Mutations in a minibinder directed at a head decoration protein

The target is a head decoration protein from Gammaproteobacteria, or possibly one domain of it. The site is made largely of loops and strands, with nonpolar side chains lying among charged ones.

Target sequence: MTQFKRYGSHVLAEVDGLSRDDATLTGGVFVDGEVVGQLDNGHHTKLNLAADAADAQEAVAVVLGDVDASALDRPGVVHARLTSVREKALVWPNGITPEQKAAALRQLADRNIIARY

Starting design, a helical minibinder of 93 residues: SEEAREMEEFLRELEEEYPEDEQIRKVARWLERKVREFYEEGIEFDPDEIFEILLAMQNLYKRIERRYRRTLRRFMRIFEPFLPPEELEEIYQ

Here is the predicted structure of the unmutated complex.
Amino acid sequence: MTQFKRYGSHVLAEVDGLSRDDATLTGGVFVDGEVVGQLDNGHHTKLNLAADAADAQEAVAVVLGDVDASALDRPGVVHARLTSVREKALVWPNGITPEQKAAALRQLADRNIIARY
Amino acid sequence: SEEAREMEEFLRELEEEYPEDEQIRKVARWLERKVREFYEEGIEFDPDEIFEILLAMQNLYKRIERRYRRTLRRFMRIFEPFLPPEELEEIYQ
Repeated sequence: MTQFKRYGSHVLAEVDGLSRDDATLTGGVFVDGEVVGQLDNGHHTKLNLAADAADAQEAVAVVLGDVDASALDRPGVVHARLTSVREKALVWPNGITPEQKAAALRQLADRNIIARY
Repeated sequence: SEEAREMEEFLRELEEEYPEDEQIRKVARWLERKVREFYEEGIEFDPDEIFEILLAMQNLYKRIERRYRRTLRRFMRIFEPFLPPEELEEIYQ
């Protein structure tokens, strides 16, 4: 039985079996299309915009689906590579500046996660 | 074939040389499977699958050290004739 997909409107193209990673999400509530960072232990978390960020400061992936990991770490799915996404459908941290967004888009592009208008 | 064996050995070498880089390891493992499917299992790939293989190789090429890039580039050239120039430009831009 095929499940109806309710998420992923940001995804334009991906490579089956390669673009998606199973992930552990931590430290907040995540929504479909949200750009996230990664901790040293490999868990995905909120993109850290602080000027002196020591961790999770680089945009590394885009979340597929909604996940509430505010109380406990939760399993989720991210697009970690080789994905074309609709830029307007991406979800950003509150307060992100245009310069920070441009930097994050370049970081995603380094992983071949390409945002298109 | 001899070329397929060389390609698989090279991809395994990349995994061993970058043990802490999950991006390299996951892409290299996926490519190993594709090489095996094509050369050892006789599975024919359509142009979209060849595009994905080259895109994955370009992803590795951007992340690995210079000393490995020449070898990877040689393998990428094996697949390039199967795609039109406009798709190759898209991959290599």

All structures and binding effects described here are computed, and none has been measured. Each round mutates the running best, initially the starting design. Mutations are always in the binder, and target residues are labelled as such.

Round 1. Q23E, L55E and K62Q are made together. Q23, in helix 2, hydrogen-bonds to target R81 and the A80 backbone; in helix 3, L55 rests on target L82 and K62 grazes target A109, D110 and N112. Predicted binding is weaker, and the set is dropped. E23 forms a salt bridge with target R81, but E55 only brushes target V15 and L82. The ion pair may not repay the lost nonpolar packing.

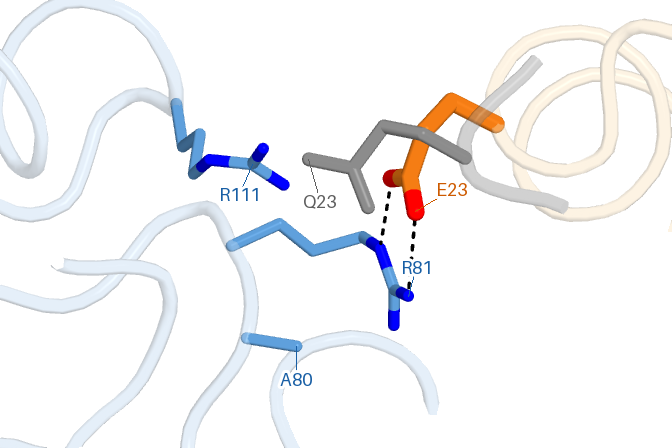
Q23E is shown near target A80, R81 and R111, with the old side chain gray, the new one orange and target residues blue. Here and below, any dashes link polar atoms that lie close in one sampled model; the text counts only contacts that most of the models share.

Round 2. L55N alone replaces the leucine lying against target L82. It is predicted to be very harmful and is discarded. No reliable bound arrangement emerges, which suggests that the starting interface depends on this hydrophobic contact.

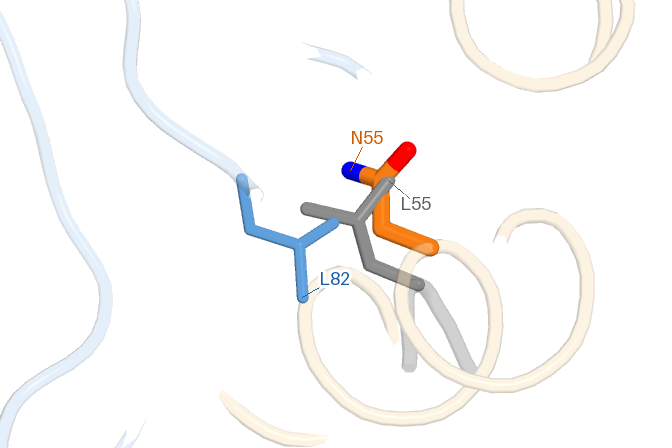
L55N is shown beside target L82.

Round 3. L55R exchanges the same leucine for a long, positively charged side chain. This is expected to hurt, so the starting design stays. R55 makes only glancing contact with target L82, and binder K26 stops packing against target D21. Arginine probably covers the nonpolar surface less well than leucine.

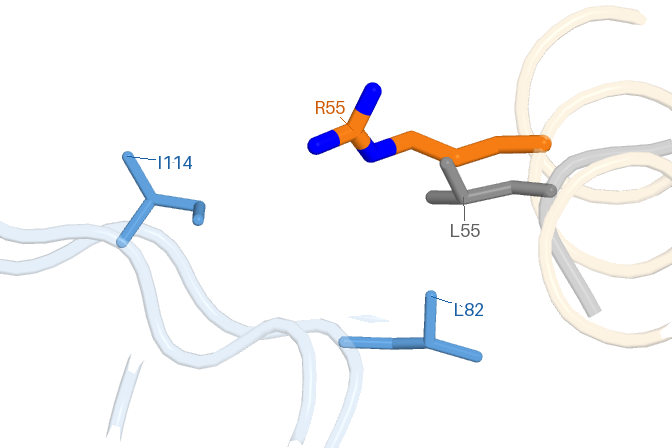
L55R is shown with target L82 and I114.

Round 4. A56S and K62T alter helix 3, where A56 lightly touches target L18 and L82, and K62 skims target A109, D110 and N112. The pair is predicted to destabilize the complex greatly and is rejected. The binder cannot be placed with confidence, and the faint original contacts do not explain so large a loss.

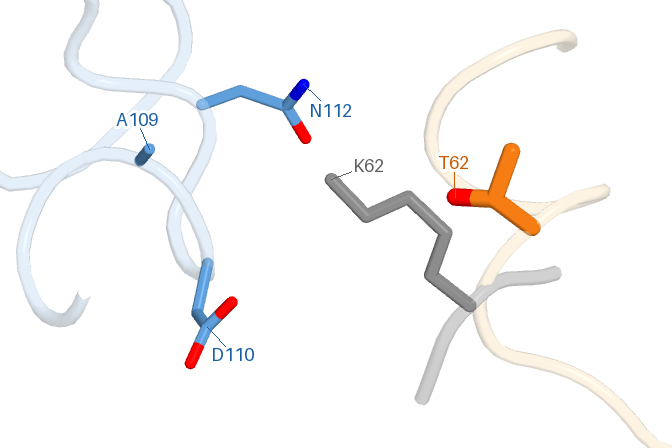
K62T is shown near target A109, D110 and N112.

Round 5. E52L and N59F in helix 3 accompany E90Q in helix 5. E52 lies against target V15, N59 contacts target L82 and hydrogen-bonds to N112, and E90 just reaches target R116. Predicted binding is much stronger, and this becomes the running best. In a shifted pose, L52 covers target A13, E14 and V15, F59 meets target R81, L82 and N112, and Q90 rests on target I114. Binder Q23 loses its hydrogen bonds, while binder D48 gains a salt bridge to target R116. Broader nonpolar burial is a plausible cause, though no single mutation can be credited.

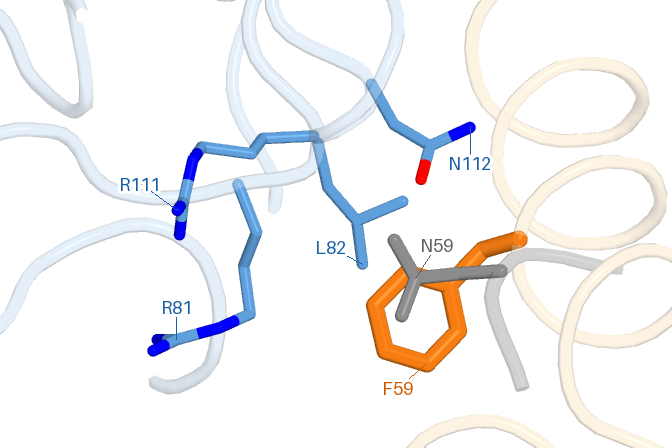
N59F is shown with target R81, L82, R111 and N112.

Round 6. D48W, A56Y and R63T all fall in helix 3. D48 pairs with target R116, A56 grazes target L82, and R63 hydrogen-bonds to target N112. The combination is predicted to be severely damaging and is not kept. With no dependable model of the complex, lost polar contacts and crowding by the new rings are both possible causes.

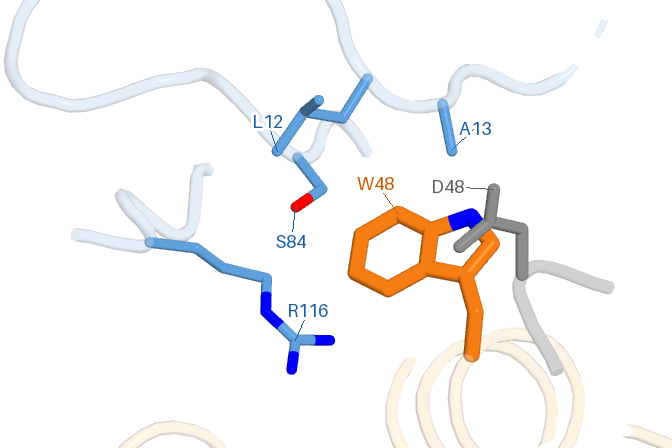
D48W is shown near target L12, A13, S84 and R116.

Round 7. L72I changes a helix 4 residue that has no persistent contact with the target. It is predicted to be harmless but brings no gain, and the running best stands. Isoleucine likewise stays off the interface, which probably explains the indifference.

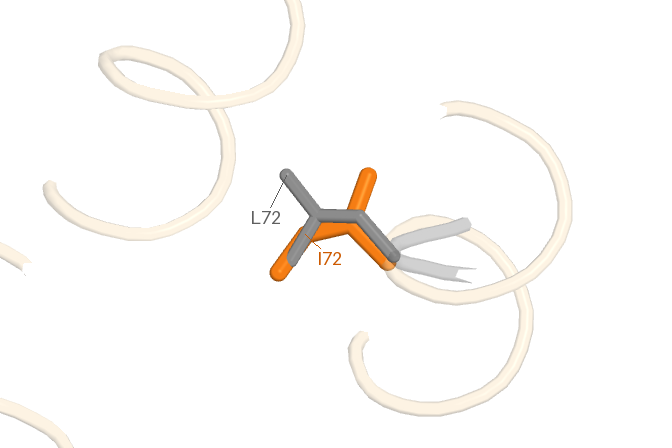
L72I is shown, with no target residue near enough to draw.

Round 8. K26W, D48W and Q90I replace residues that contact target L18, R116 and I114, respectively. Together they are predicted to be harmful, and none is retained. W26 and I90 keep the same packing partners, whereas W48 gives up the salt bridge and merely brushes target A13. That lost charge pair is the likeliest cost, although it is not isolated.

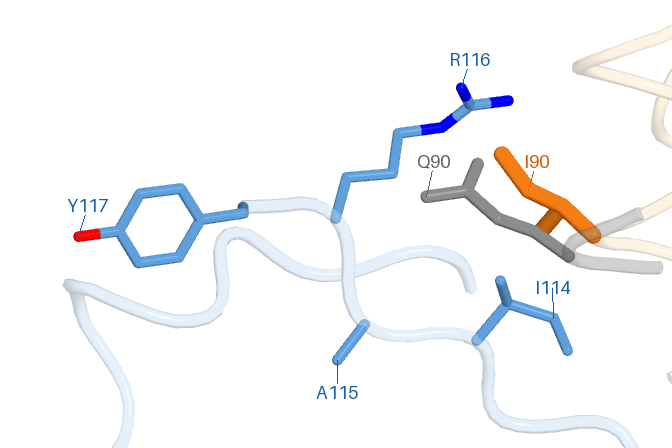
Q90I is shown with target I114, A115, R116 and Y117.

Round 9. L52Y and R63S change the leucine over target A13, E14 and V15 and the arginine bonded to target N112. Predicted binding is far weaker, so both are dropped. No trustworthy pose results. The tyrosine hydroxyl may be hard to bury, or the loss of R63 may matter.

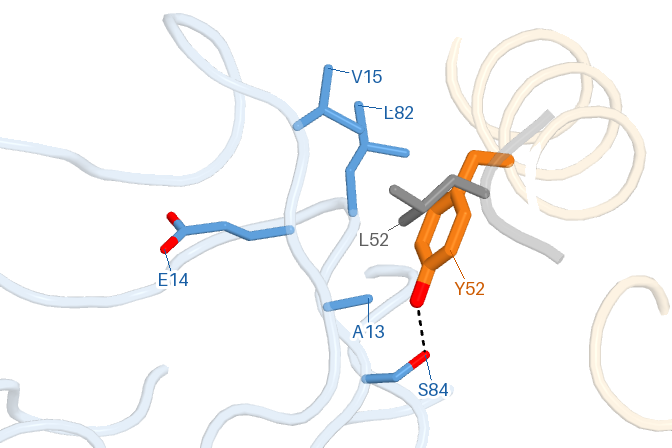
L52Y is shown among target A13, E14, V15, L82 and S84.

Round 10. L52F alone puts phenylalanine in place of that same leucine. It is predicted to stabilize the complex greatly and is carried forward. F52 keeps the contacts with target A13, E14 and V15 and extends to L82 and T83, while binder Q23 and V27 settle against target L18. The larger, flat hydrophobic side chain appears to bridge two stretches of the target that are distant in sequence.

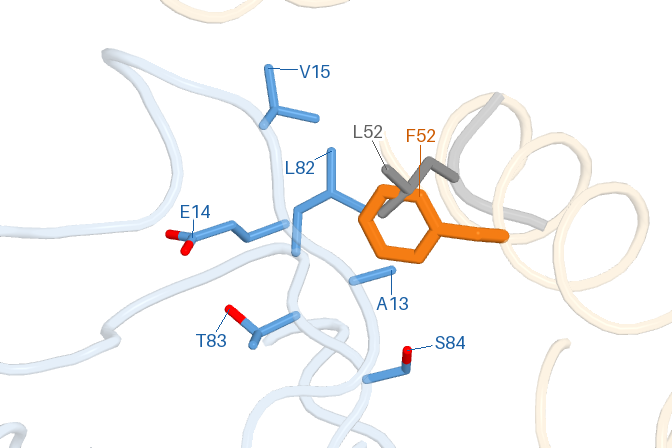
L52F is shown among target A13 to V15 and L82 to S84.

Round 11. K34R, F52V and F59R are combined. K34, in helix 2, has no lasting target contact, F52 spans the two stretches, and F59 lies on target R81, L82 and N112. The set is expected to hurt badly and is discarded. The binder's placement becomes uncertain, plausibly because both rings are gone and R59 would bring positive charge near target R81.

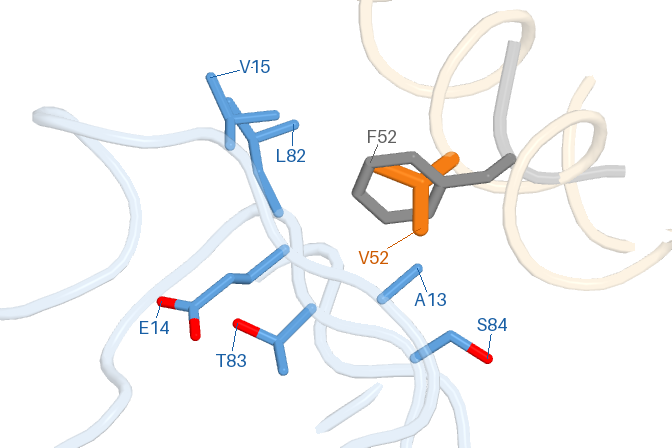
F52V is shown with target A13 to V15 and L82 to S84.

Round 12. L55N is paired with P84S. L55 now contacts target L82, N112 and I114, while binder P84 sits in a loop without steady target contact. The pair is predicted to be tolerated, with binding about unchanged, and is not adopted. N55 retains those partners and hydrogen-bonds to both the backbone and side chain of target N112. Unlike in round 2, F52 and F59 flank this position and may hold the helix where asparagine can satisfy its polar group, though a contribution from P84S is not excluded.

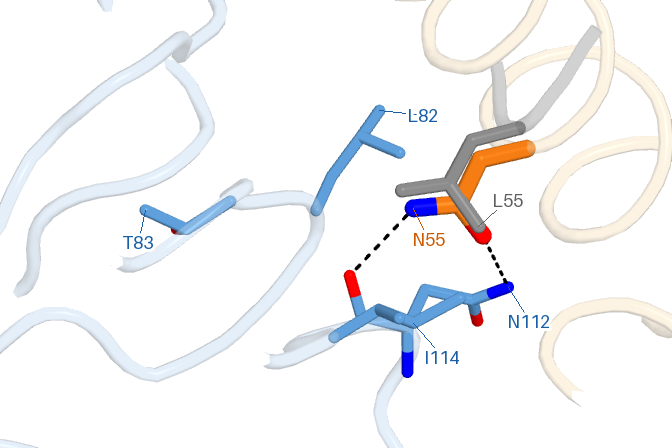
L55N is shown with target L82, T83, N112 and I114.

Round 13. Q23Y and V27A modify helix 2, where both residues touch target L18 and V27 also meets target L82. The pair is predicted to be helpful and enters the running best. Y23 keeps the target L18 contact and adds packing and a hydrogen bond to R81, while A27 scarcely reaches target L18. Tyrosine's ring and hydroxyl seem suited to this mixed surface, and alanine may make room, but their effects are not separated.

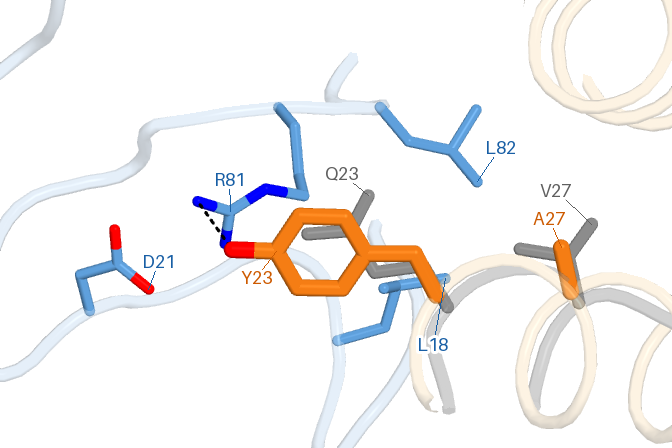
Q23Y and V27A are shown near target L18, D21, R81 and L82.

Round 14. Y23N and F52V replace two rings: Y23 on target L18 and R81, and F52 across target A13 to V15 and L82 to S84. Predicted binding is much weaker, leaving the running best in place. N23 retains only target L18, V52 only target A13 and E14, and binder F59 loses target R81 and N112. The shorter side chains apparently cannot span the site.

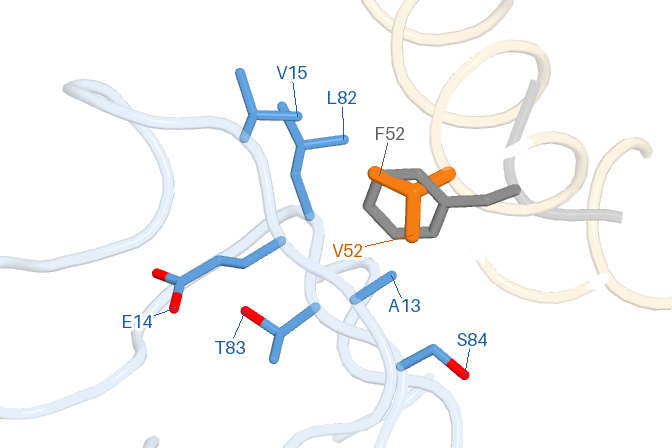
F52V is shown against target A13 to V15 and L82 to S84.

Round 15. F59M and R63H come next. F59 sits against target L18, R81, L82 and N112, whereas R63 now only grazes target N112. The pair is predicted to be highly damaging and is rejected. M59 loses target L18, H63 has no steady partner, and binder Q93 loses a hydrogen bond to the target R106 backbone. Flexible methionine may fill the space less well than a ring, but these modest changes only partly explain the result.

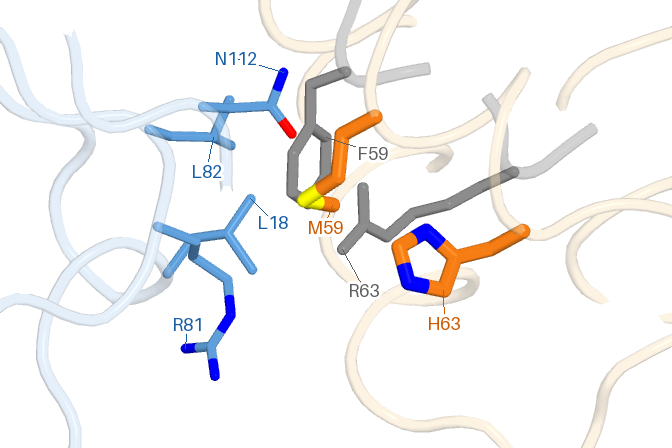
F59M and R63H are shown with target L18, R81, L82 and N112.

Round 16. K26R, F52N and E87A affect three helices. K26 contacts target G17 and L18, F52 bridges the two stretches, and E87 in helix 5 forms a salt bridge with target R116. The mutations are predicted to destabilize the complex severely and are dropped. R26 preserves a hydrogen bond to the target G17 backbone but not the packing, N52 reaches only target A13 and the E14 backbone, and A87 cannot form the salt bridge. These losses probably add up.

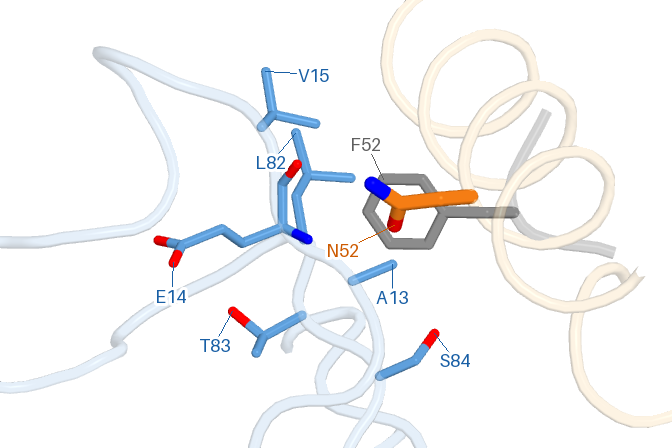
F52N is shown among target A13 to V15 and L82 to S84.

Round 17. Y23Q and Q90E restore starting residues, and F52I replaces the bridging ring. Y23 engages target L18 and R81, while Q90 rests on target I114 and hydrogen-bonds to the A115 backbone. The set is expected to hurt and is not kept. Q23 loses target R81, and E90 only skims target I114 and R116. I52 still touches both stretches but misses target V15 and S84, suggesting that isoleucine is a partial substitute.

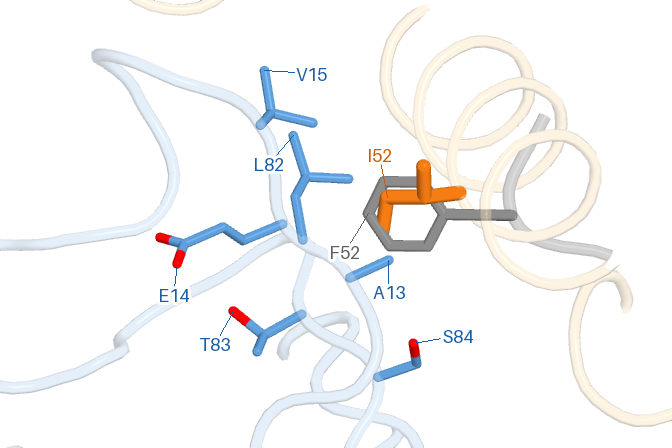
F52I is shown with target A13 to V15 and L82 to S84.

Round 18. F52D alone swaps the ring spanning both target stretches for a short acidic side chain. Predicted binding is weaker, and F52 stays. D52 hardly reaches target A13 and S84, and binder A56 and F59 lose target L82 and L18, respectively. Aspartate is probably too small and polar here. The loss is milder than in rounds 14 and 16, hinting that the accompanying mutations there also matter.

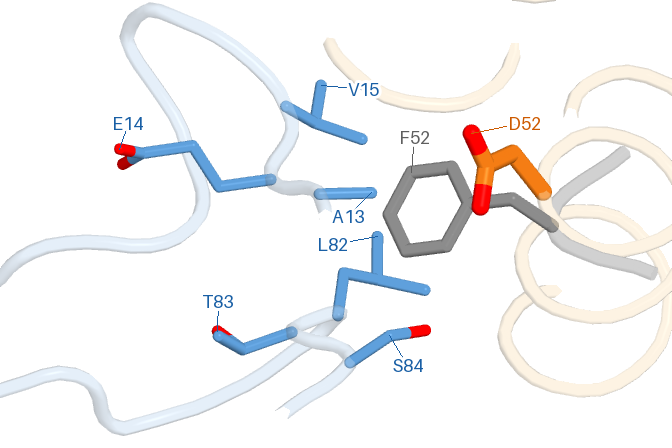
F52D is shown near target A13 to V15 and L82 to S84.

The best design overall comes from round 13. It carries Q23Y, V27A, E52F, N59F and E90Q, its interface is modelled with confidence, and its predicted binding is far stronger than that of the start.

Final sequence: SEEAREMEEFLRELEEEYPEDEYIRKAARWLERKVREFYEEGIEFDPDEIFFILLAMQFLYKRIERRYRRTLRRFMRIFEPFLPPEELEQIYQ

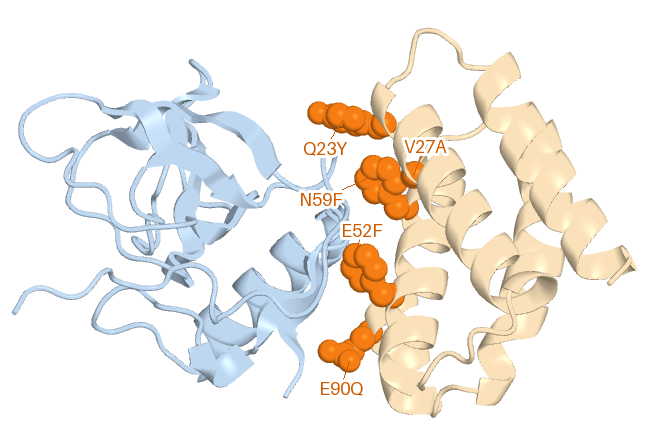
The final complex is shown with the target pale blue, the binder pale orange and side chains that differ from the start as orange spheres.

The predictions favor a hydrophobic face on binder helix 3, centred on target L82. Phenylalanine at position 52 has the clearest support, linking target A13 to V15 with L82 to S84. Phenylalanine also appears preferred at 59, although that position never changes alone. Between them, binder L55 and A56 complete the face, with asparagine at 55 tolerated only in a design containing both rings.

Around this core, the favored design matches the target's polar groups. Binder Y23 packs and hydrogen-bonds with target R81, binder K26 and Q90 bond to the target backbone, and the acidic binder residues D48 and E87 pair with target R116. Support for these comes from modelled contacts and combined mutations. The predictions argue against small or polar residues at 52 and, at least in the starting design, charge at 55. They also counsel caution in removing the partners of target R116 or replacing binder A56 or R63, since every combination that does so is expected to bind more weakly.